# Shaping a minibinder for an archaeal hydroxyquinol 1,2-dioxygenase

The surface this minibinder covered on hydroxyquinol 1,2-dioxygenase, from a Euryarchaeota archaeon, consisted mostly of loops around a short stretch of strand. It mixed charged side chains with the rings of proline, histidine and tryptophan. All structures and outcomes described here were predicted by a model, and none was measured.

Target sequence: MRDGRVSMVQTGSMQKYTKGNLLLINDKPLNYAMSNIFEIGATWPKSYDRVVIGKNGPYVLACFRAEGEDKTWWYMPHDEYVVLVEGEMTIEYKEPRDEIAPGPHKTVTGTDMGSMVLRDGSLASLPAKIAYRMRAPKKSLALLQTKHSEWLTYAWEDICLTEA

Starting binder, 87 residues: SDDFEFLADQIRMFLRQRDPENVARIVAVLKQNAAEVNVNEDFRKELMDAADDFEARYKKMKKNGEDARALVEELKAKLQKILDKYQ

Structure prediction before any mutation:
């Protein structure tokens, strides 16, 4: 906890970061400022839980702690981008043979499209209608550029409805 | 089990939702996944029964232009009880 002084040092890693703003109320319910992404990467209880850290209209920026294997294949009807901010993460891709519902799947029948390994600062596309699954050999932090969906974790009601 | 936790995570995603259309989409996926994974049969049956009941009542309410928010809260309570029962 801060000793009552405002820190001048920005958060720099999951191992060494400054506690960020706890609450922020924006001008509209759907617009809000970011939470501390390094704190989420370091401490969020559910690995691969995509926590919305910013939203402006249809544009969503989320982040997640990546650690171990995500046993879930994700399939979205829209393009997404993922940036590995810190750590290492492998993304596997599969093109579904049949139309499947957007969201999480335990299995996907389709054509393997290979994989890629992301390290600090690497970016990958998550193409619309291509299933993907992730794994990380060590605690990692990723940013996800996406659109609103029911599969994201929204804490904005607690943030936006709580007086600053 | 791994399969139980997979479904439990989806139930927890559902519990965070308030919009009935989002809930309906999650329920559809939850049913598909529940049919495919290896879990306790009593757990599967309770989950499928709750989901089927919701879908039938939601379809009727949507056709009639009725607000389904109370139905969503009812399903949340039921899914929480099911999750607690089977841990």
């Amino acid at each position: 906890m801060r000793d009552g002084r405002v820190s001048m040092v920005q958060t720099g890693s999951m191992q060494k970061y400054t506690k960020g703003n706890l609450l922020l109320i924006n001008d509209k319910p759907l617009n809000y400022a970011m939470s501390n992404i390094f704190e989420i990467g370091a401490t969020w209880p559910k690995s691969y839980d995509r926590v919305v850290i910013g939203k402006n209209g249809p544009y969503v920026l989320a982040c997640f702690r990546a650690e171990g294997e995500d046993k879930t294949w994700w399939y979205m009807p829209h393009d997404e981008y993922v940036v590995l901010v810190e750590g290492e993460m492998t993304i596997e891709y599969k093109e579904p043979r049949d139309e499947i519902a957007p969201g999480p799947h335990k299995t996907v029948t389709g054509t393997d499209m290979g994989s890629m390994v992301l390290r600090d600062g690497s970016l990958a596309s998550l193409p619309a209608k291509i299933a993907y699954r992730m794994r990380a050999p060590k605690k990692s932090l990723a940013l996800l550029q996406t659109k609103h969906s029911e599969w994201l974790t929204y804490a904005w009601e607690d943030i936006c409805l709580t007086e600053a | 089990s791994d399969d139980f936790e997979f479904l439990a995570d989806q139930i927890r995603m559902f519990l965070r939702q308030r919009d009935p259309e989002n809930v309906a989409r999650i329920v559809a996926v939850l049913k598909q996944n529940a049919a495919e994974v290896n879990v306790n049969e009593d757990f599967r049956k309770e989950l499928m029964d709750a989901a089927d009941d919701f879908e039938a009542r939601y379809k009727k309410m949507k056709k009639n232009g009725e607000d389904a928010r109370a139905l969503v809260e009812e399903l949340k309570a039921k899914l929480q009880k099911i999750l607690d029962k089977y841990q």

The starting binder met the target mainly through two helices. On helix 1, Asp2, Asp3 and Asp9 formed salt bridges with target Lys71, Lys106 and Lys46, respectively, while Phe6 lay against target Thr72, His105 and Lys106. On helix 2, Asn22, Arg25, Ile26 and Val29 together covered target Glu150, Trp151 and Pro104. This design was the first running best, and each variant made substitutions in whichever binder held that place.

1. With serine in place of Asp2 and arginine in place of Asp9, predicted binding was reduced. These helix 1 aspartates had paired with target Lys71 and Lys46, and the model could not place the variant with confidence. Removing two negative charges and adding a positive one near a lysine plausibly spoiled the charge match, though the two effects were not separated.

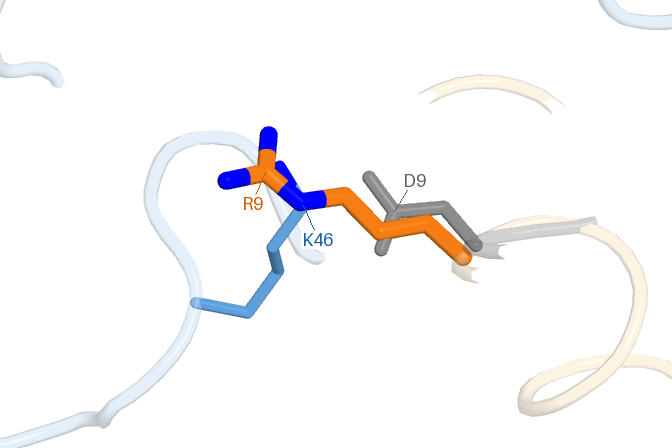
Arginine (orange) in place of Asp9 (gray) near target Lys46 (blue), with the variant laid onto the earlier design's pose. Each close-up shows one of several predicted models, with close polar atoms joined by dashes; the text counts only contacts that most of the models share.

2. Leucine in place of Asp9, together with asparagine in place of Arg25, was predicted to diminish binding. The original residues had made salt bridges from helix 1 to target Lys46 and from helix 2 to target Glu150. No reliable pose emerged, but neither neutral replacement could supply a salt bridge, so either loss may have mattered.

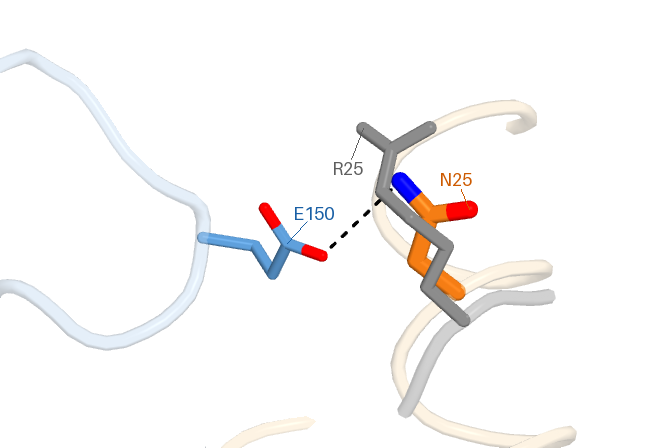
Asparagine in place of Arg25, shown with target Glu150.

3. Serine in place of Asn22 improved predicted binding, and this variant became the running best. The asparagine on helix 2 had simply rested against target Glu150. Serine kept that contact and added a hydrogen bond, suggesting that its short hydroxyl side chain suited the glutamate. Elsewhere, binder Asn33 gained a hydrogen bond to the backbone of target Lys106, and binder Glu36 gained one to target Thr107.

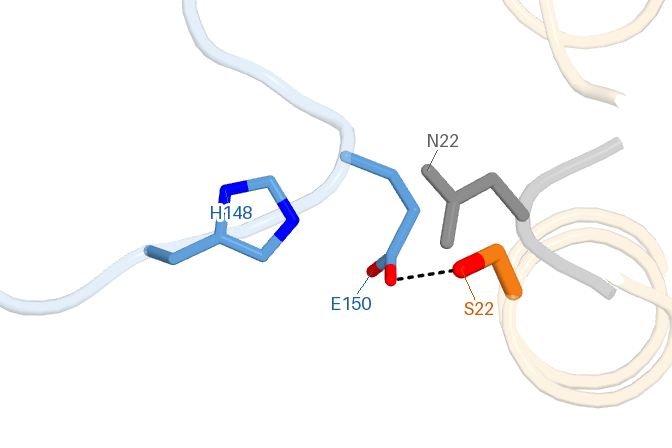
Serine in place of Asn22, beside target His148 and Glu150.

4. Computed binding went down with phenylalanine in place of Ile26. This helix 2 isoleucine had touched both Glu150 and Trp151 of the target, whereas phenylalanine touched only Trp151. The newly gained hydrogen bonds from binder Ser22, Asn33 and Glu36 also disappeared. The larger ring may have shifted the helix enough to disturb contacts along its length.

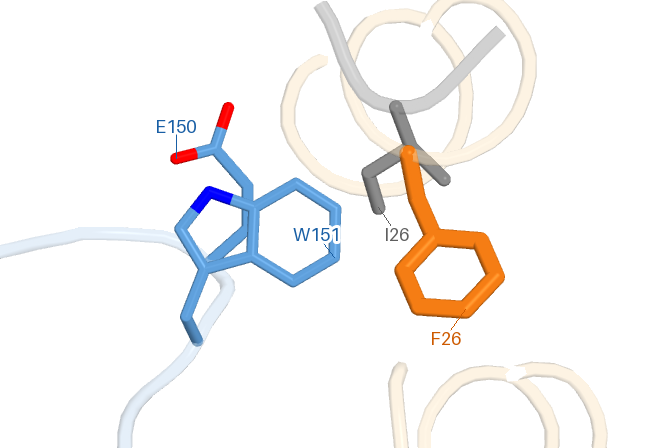
Phenylalanine in place of Ile26, with target Glu150 and Trp151.

5. Phenylalanine in place of Val29 made the design far less likely to bind, by the model. From helix 2, valine had nestled among target Ala101, Gly103, Pro104, His105 and Trp151. The variant had no dependable pose, but a likely explanation is that such close surroundings left no room for an aromatic ring.

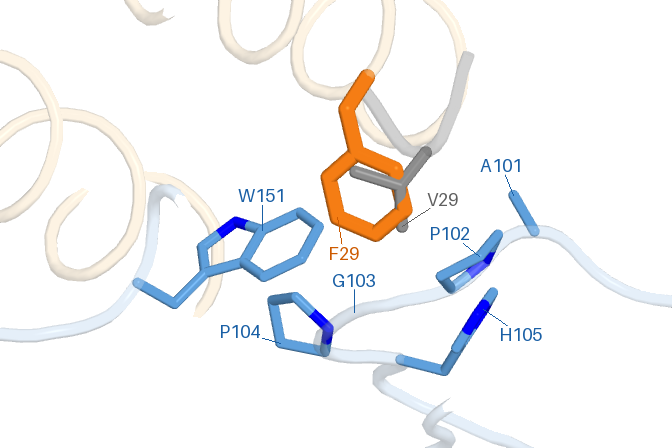
Phenylalanine in place of Val29, among target Ala101 to His105 and Trp151.

6. Glutamine in place of Asp2 and tyrosine in place of Ile26 greatly reduced predicted binding. In the running best, Asp2 only grazed target Lys71 and Lys106, while Ile26 sat against target Glu150 and Trp151. The variant's placement was uncertain. A poor fit for tyrosine would agree with variant 4, although the lost charge at position 2 could also have contributed.

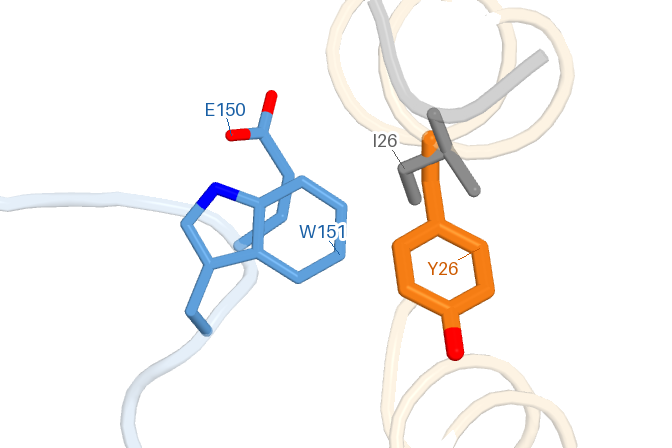
Tyrosine in place of Ile26, next to target Glu150 and Trp151.

7. Methionine in place of Gln17, combined with glutamine in place of Ile26, was expected to hurt binding badly. Gln17, in the loop between the two helices, had made only marginal contact with target Glu150. The model found no convincing arrangement for the complex. Putting a polar amide where isoleucine had covered target Trp151 seems a likely cost, but the loop substitution cannot be ruled out.

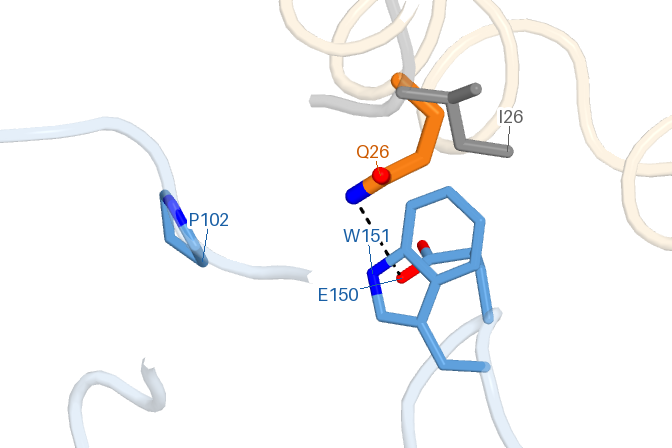
Glutamine in place of Ile26, with target Pro102, Glu150 and Trp151.

8. With serine in place of Asp2 and tyrosine in place of Phe6, computed binding fell steeply. On helix 1, Phe6 had leaned on target His105 and Lys106, and Asp2 had lain just within reach of target Lys71 and Lys106. Without a trustworthy pose, it remained unclear whether the added ring hydroxyl, the missing charge or both were responsible.

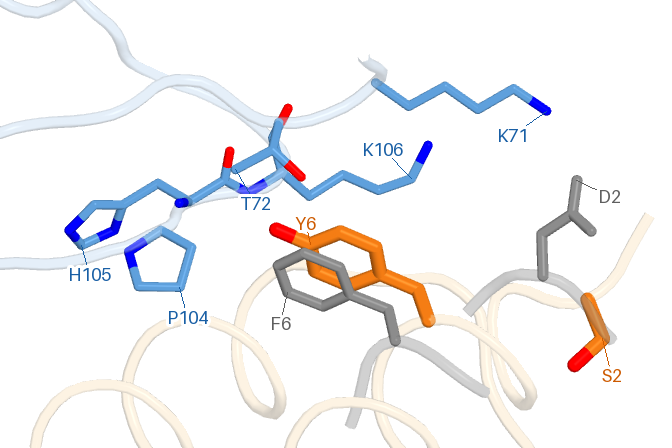
Tyrosine in place of Phe6 and serine in place of Asp2, with target Lys71, Thr72 and Pro104 to Lys106.

9. A variant with serine in place of Gln17 and methionine in place of Ser22 was less likely to bind, by the model. The shorter loop residue lost its faint contact with target Glu150. Methionine spread across target His148, Ser149 and Glu150 but gave up serine's hydrogen bond. Broader packing may have been a poor exchange for that bond, though the loop changed at the same time.

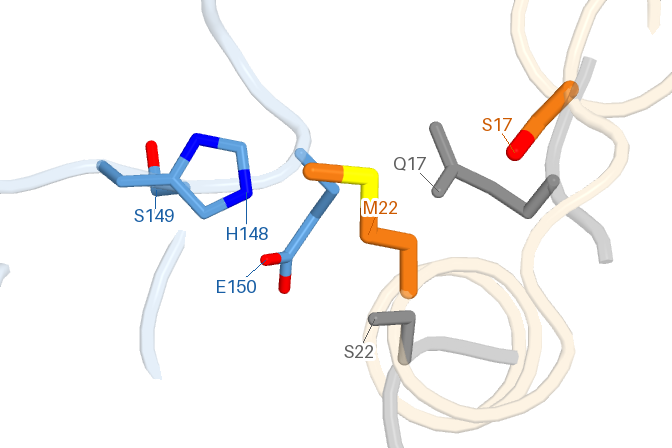
Methionine in place of Ser22 and serine in place of Gln17, near target His148, Ser149 and Glu150.

10. Leucine in place of Gln10 and serine in place of Glu36 were predicted to diminish binding sharply. Gln10 on helix 1 had hydrogen-bonded to the backbone of target Pro104, and Glu36 on helix 2 to target Thr107. Leucine's side chain cannot make such a bond, and serine may have been too short to reach. The model gave no firm pose to distinguish these possibilities.

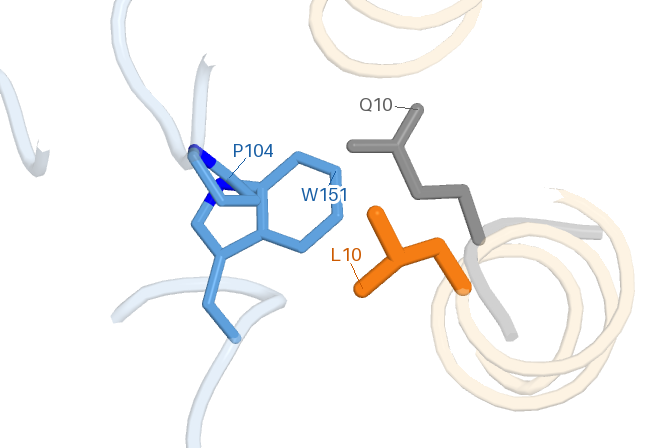
Leucine in place of Gln10 near target Pro104 and Trp151, with the variant laid onto the earlier design's pose.

11. Predicted binding was much reduced by leucine in place of Val29 together with methionine in place of Asn33. Val29 had fitted beside target Pro104 and Trp151, while Asn33, a turn farther along helix 2, had hydrogen-bonded to the backbone of target Pro104 and Lys106. The variant could not be positioned reliably. Crowding by leucine and loss of the asparagine amide were both plausible causes.

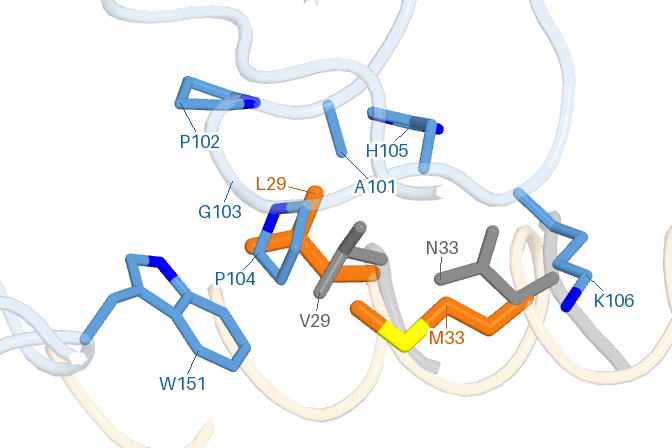
Leucine in place of Val29 and methionine in place of Asn33, laid onto the earlier design's pose, with target Ala101 to Lys106 and Trp151.

12. Glutamate in place of Asp2 and isoleucine in place of Gln10 were predicted to boost binding greatly, and both joined Ser22 in the running best. One carbon longer than aspartate, glutamate turned glancing contacts with target Lys71 and Lys106 into salt bridges. Isoleucine only brushed target Pro104, so the glutamine's hydrogen bond there was apparently dispensable in this setting. Binder Phe6 also gained contact with that proline. The salt bridges offered the clearest explanation, although neither substitution was made alone.

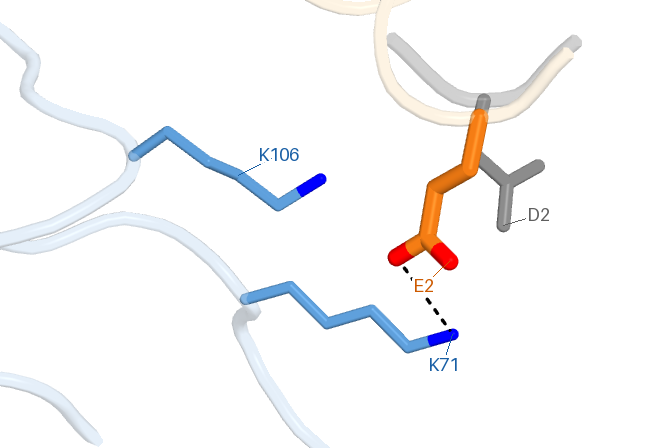
Glutamate in place of Asp2, with target Lys71 and Lys106.

13. Tyrosine in place of Phe6 and glutamate in place of Arg18 sent computed binding far down. Tyrosine stayed against target Thr72, His105 and Lys106 and added hydrogen bonds to the backbone of the last two, but lost contact with target Pro104. In the binder's loop, Arg18 had scarcely reached target Thr162, and glutamate found no lasting partner. These contacts did not readily explain so large a drop.

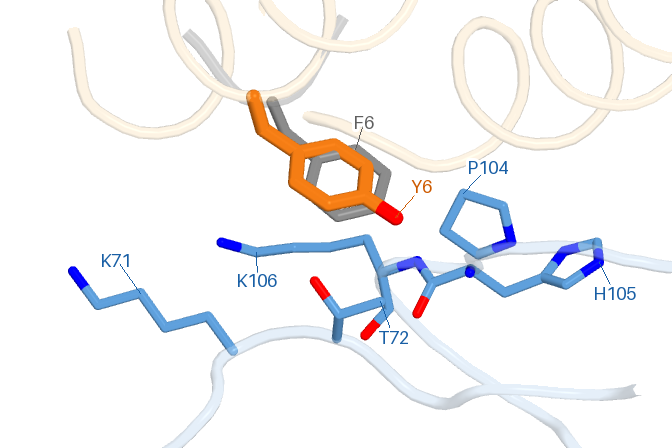
Tyrosine in place of Phe6, shown with target Lys71, Thr72 and Pro104 to Lys106.

14. Leucine in place of Phe14 and glutamine in place of Glu36 were expected to help binding, and both were carried into the running best. At the end of helix 2, Glu36 had by now kept only a light contact with target Thr107, whereas glutamine formed a hydrogen bond to it. Position 14 on helix 1 had no consistent target contact before or after. The gain could have come from the bond, from altered packing within the binder, or from both.

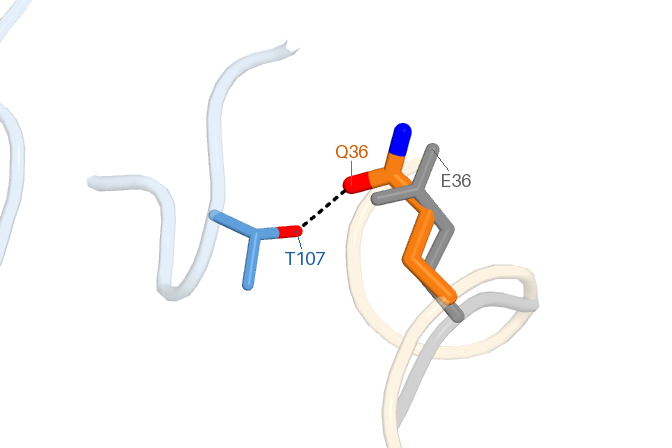
Glutamine in place of Glu36, beside target Thr107.

15. Glutamine in place of Glu2 left the design far less likely to bind, by the model. Salt bridges with target Lys71 and Lys106 gave way to a hydrogen bond with Lys71. New contacts from binder Asp9 to target Lys46 and from binder Ile10 to target Trp151 did not compensate. Because glutamine is nearly the same size as glutamate, the result pointed to the importance of the negative charge.

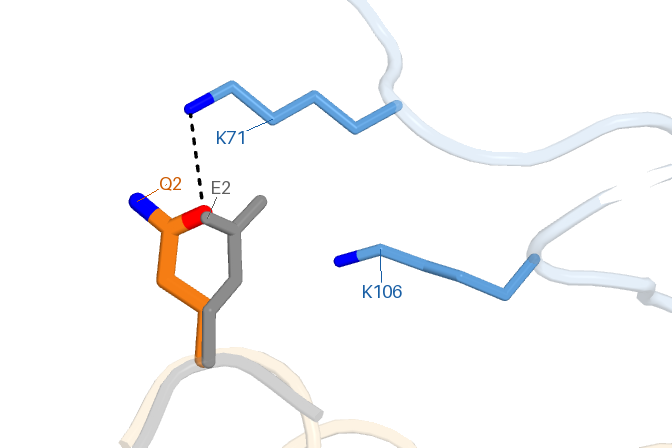
Glutamine in place of Glu2, near target Lys71 and Lys106.

16. With aspartate in place of Ser22 and asparagine in place of Val29, predicted binding was essentially unchanged, and the running best was kept. Aspartate hydrogen-bonded to target His148 but brought a like charge close to target Glu150. Asparagine, close to valine in size, stayed against target Trp151 and hydrogen-bonded to the backbone of target Pro102 and Pro104. Elsewhere, binder Asp9 gained a salt bridge with target Lys46, while binder Gln36 lost its bond to target Thr107. Gains and losses may have cancelled.

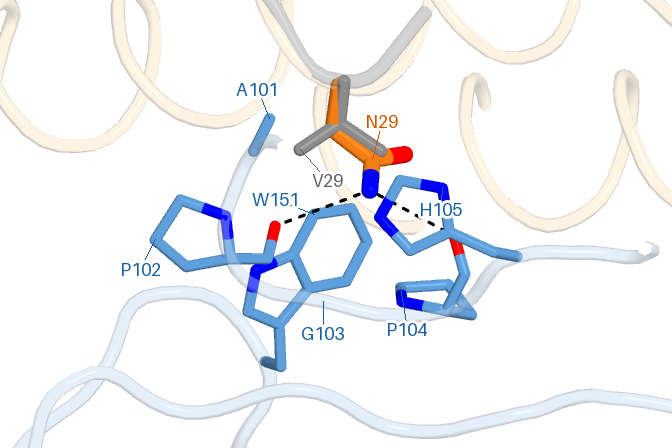
Asparagine in place of Val29, among target Ala101 to His105 and Trp151.

The best design overall was variant 14, whose predicted binding was far better than that of the start and whose interface was modelled with confidence. It carried glutamate in place of Asp2, isoleucine in place of Gln10, leucine in place of Phe14, serine in place of Asn22 and glutamine in place of Glu36.

Final binder sequence: SEDFEFLADIIRMLLRQRDPESVARIVAVLKQNAAQVNVNEDFRKELMDAADDFEARYKKMKKNGEDARALVEELKAKLQKILDKYQ

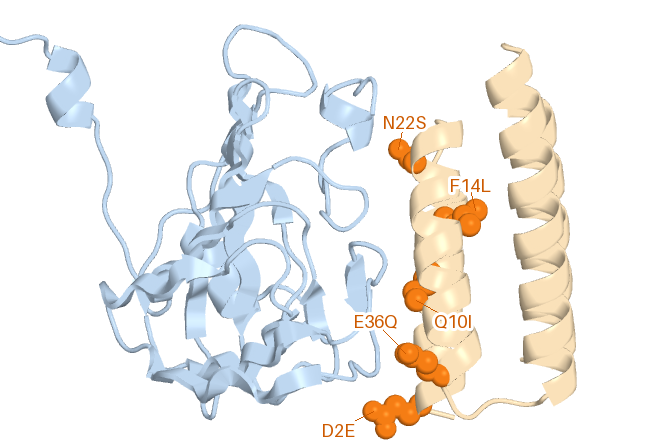
The whole final complex, with the target in pale blue, the binder in pale orange and side chains that differ from the start as orange spheres.

Against this target, the predictions favored an acidic start to helix 1, with glutamate at binder position 2 reaching target Lys71 and Lys106 and binder Asp3 also pairing with Lys106. They favored a closely fitted nonpolar centre: binder Phe6 against target Thr72 and Pro104 to Lys106, and binder Met13, Ile26 and Val29 around target Trp151. At position 29, compactness appeared to matter more than nonpolar character, since asparagine was tolerated alongside a second substitution.

Around that centre, the favored design used polar partners. Binder Ser22 and Arg25 held target Glu150, while the binder's Gln32 and Asn33 hydrogen-bonded to the target backbone and its Gln36 to target Thr107. By the model, the clearest things to avoid were neutralizing position 2 and placing aromatic rings at positions 26 or 29. Tyrosine at 6, methionine at 22, glutamine at 26 and the loss of Asp9, Arg25 or Asn33 also accompanied reduced predicted binding, but only in paired substitutions, so those warnings are less certain.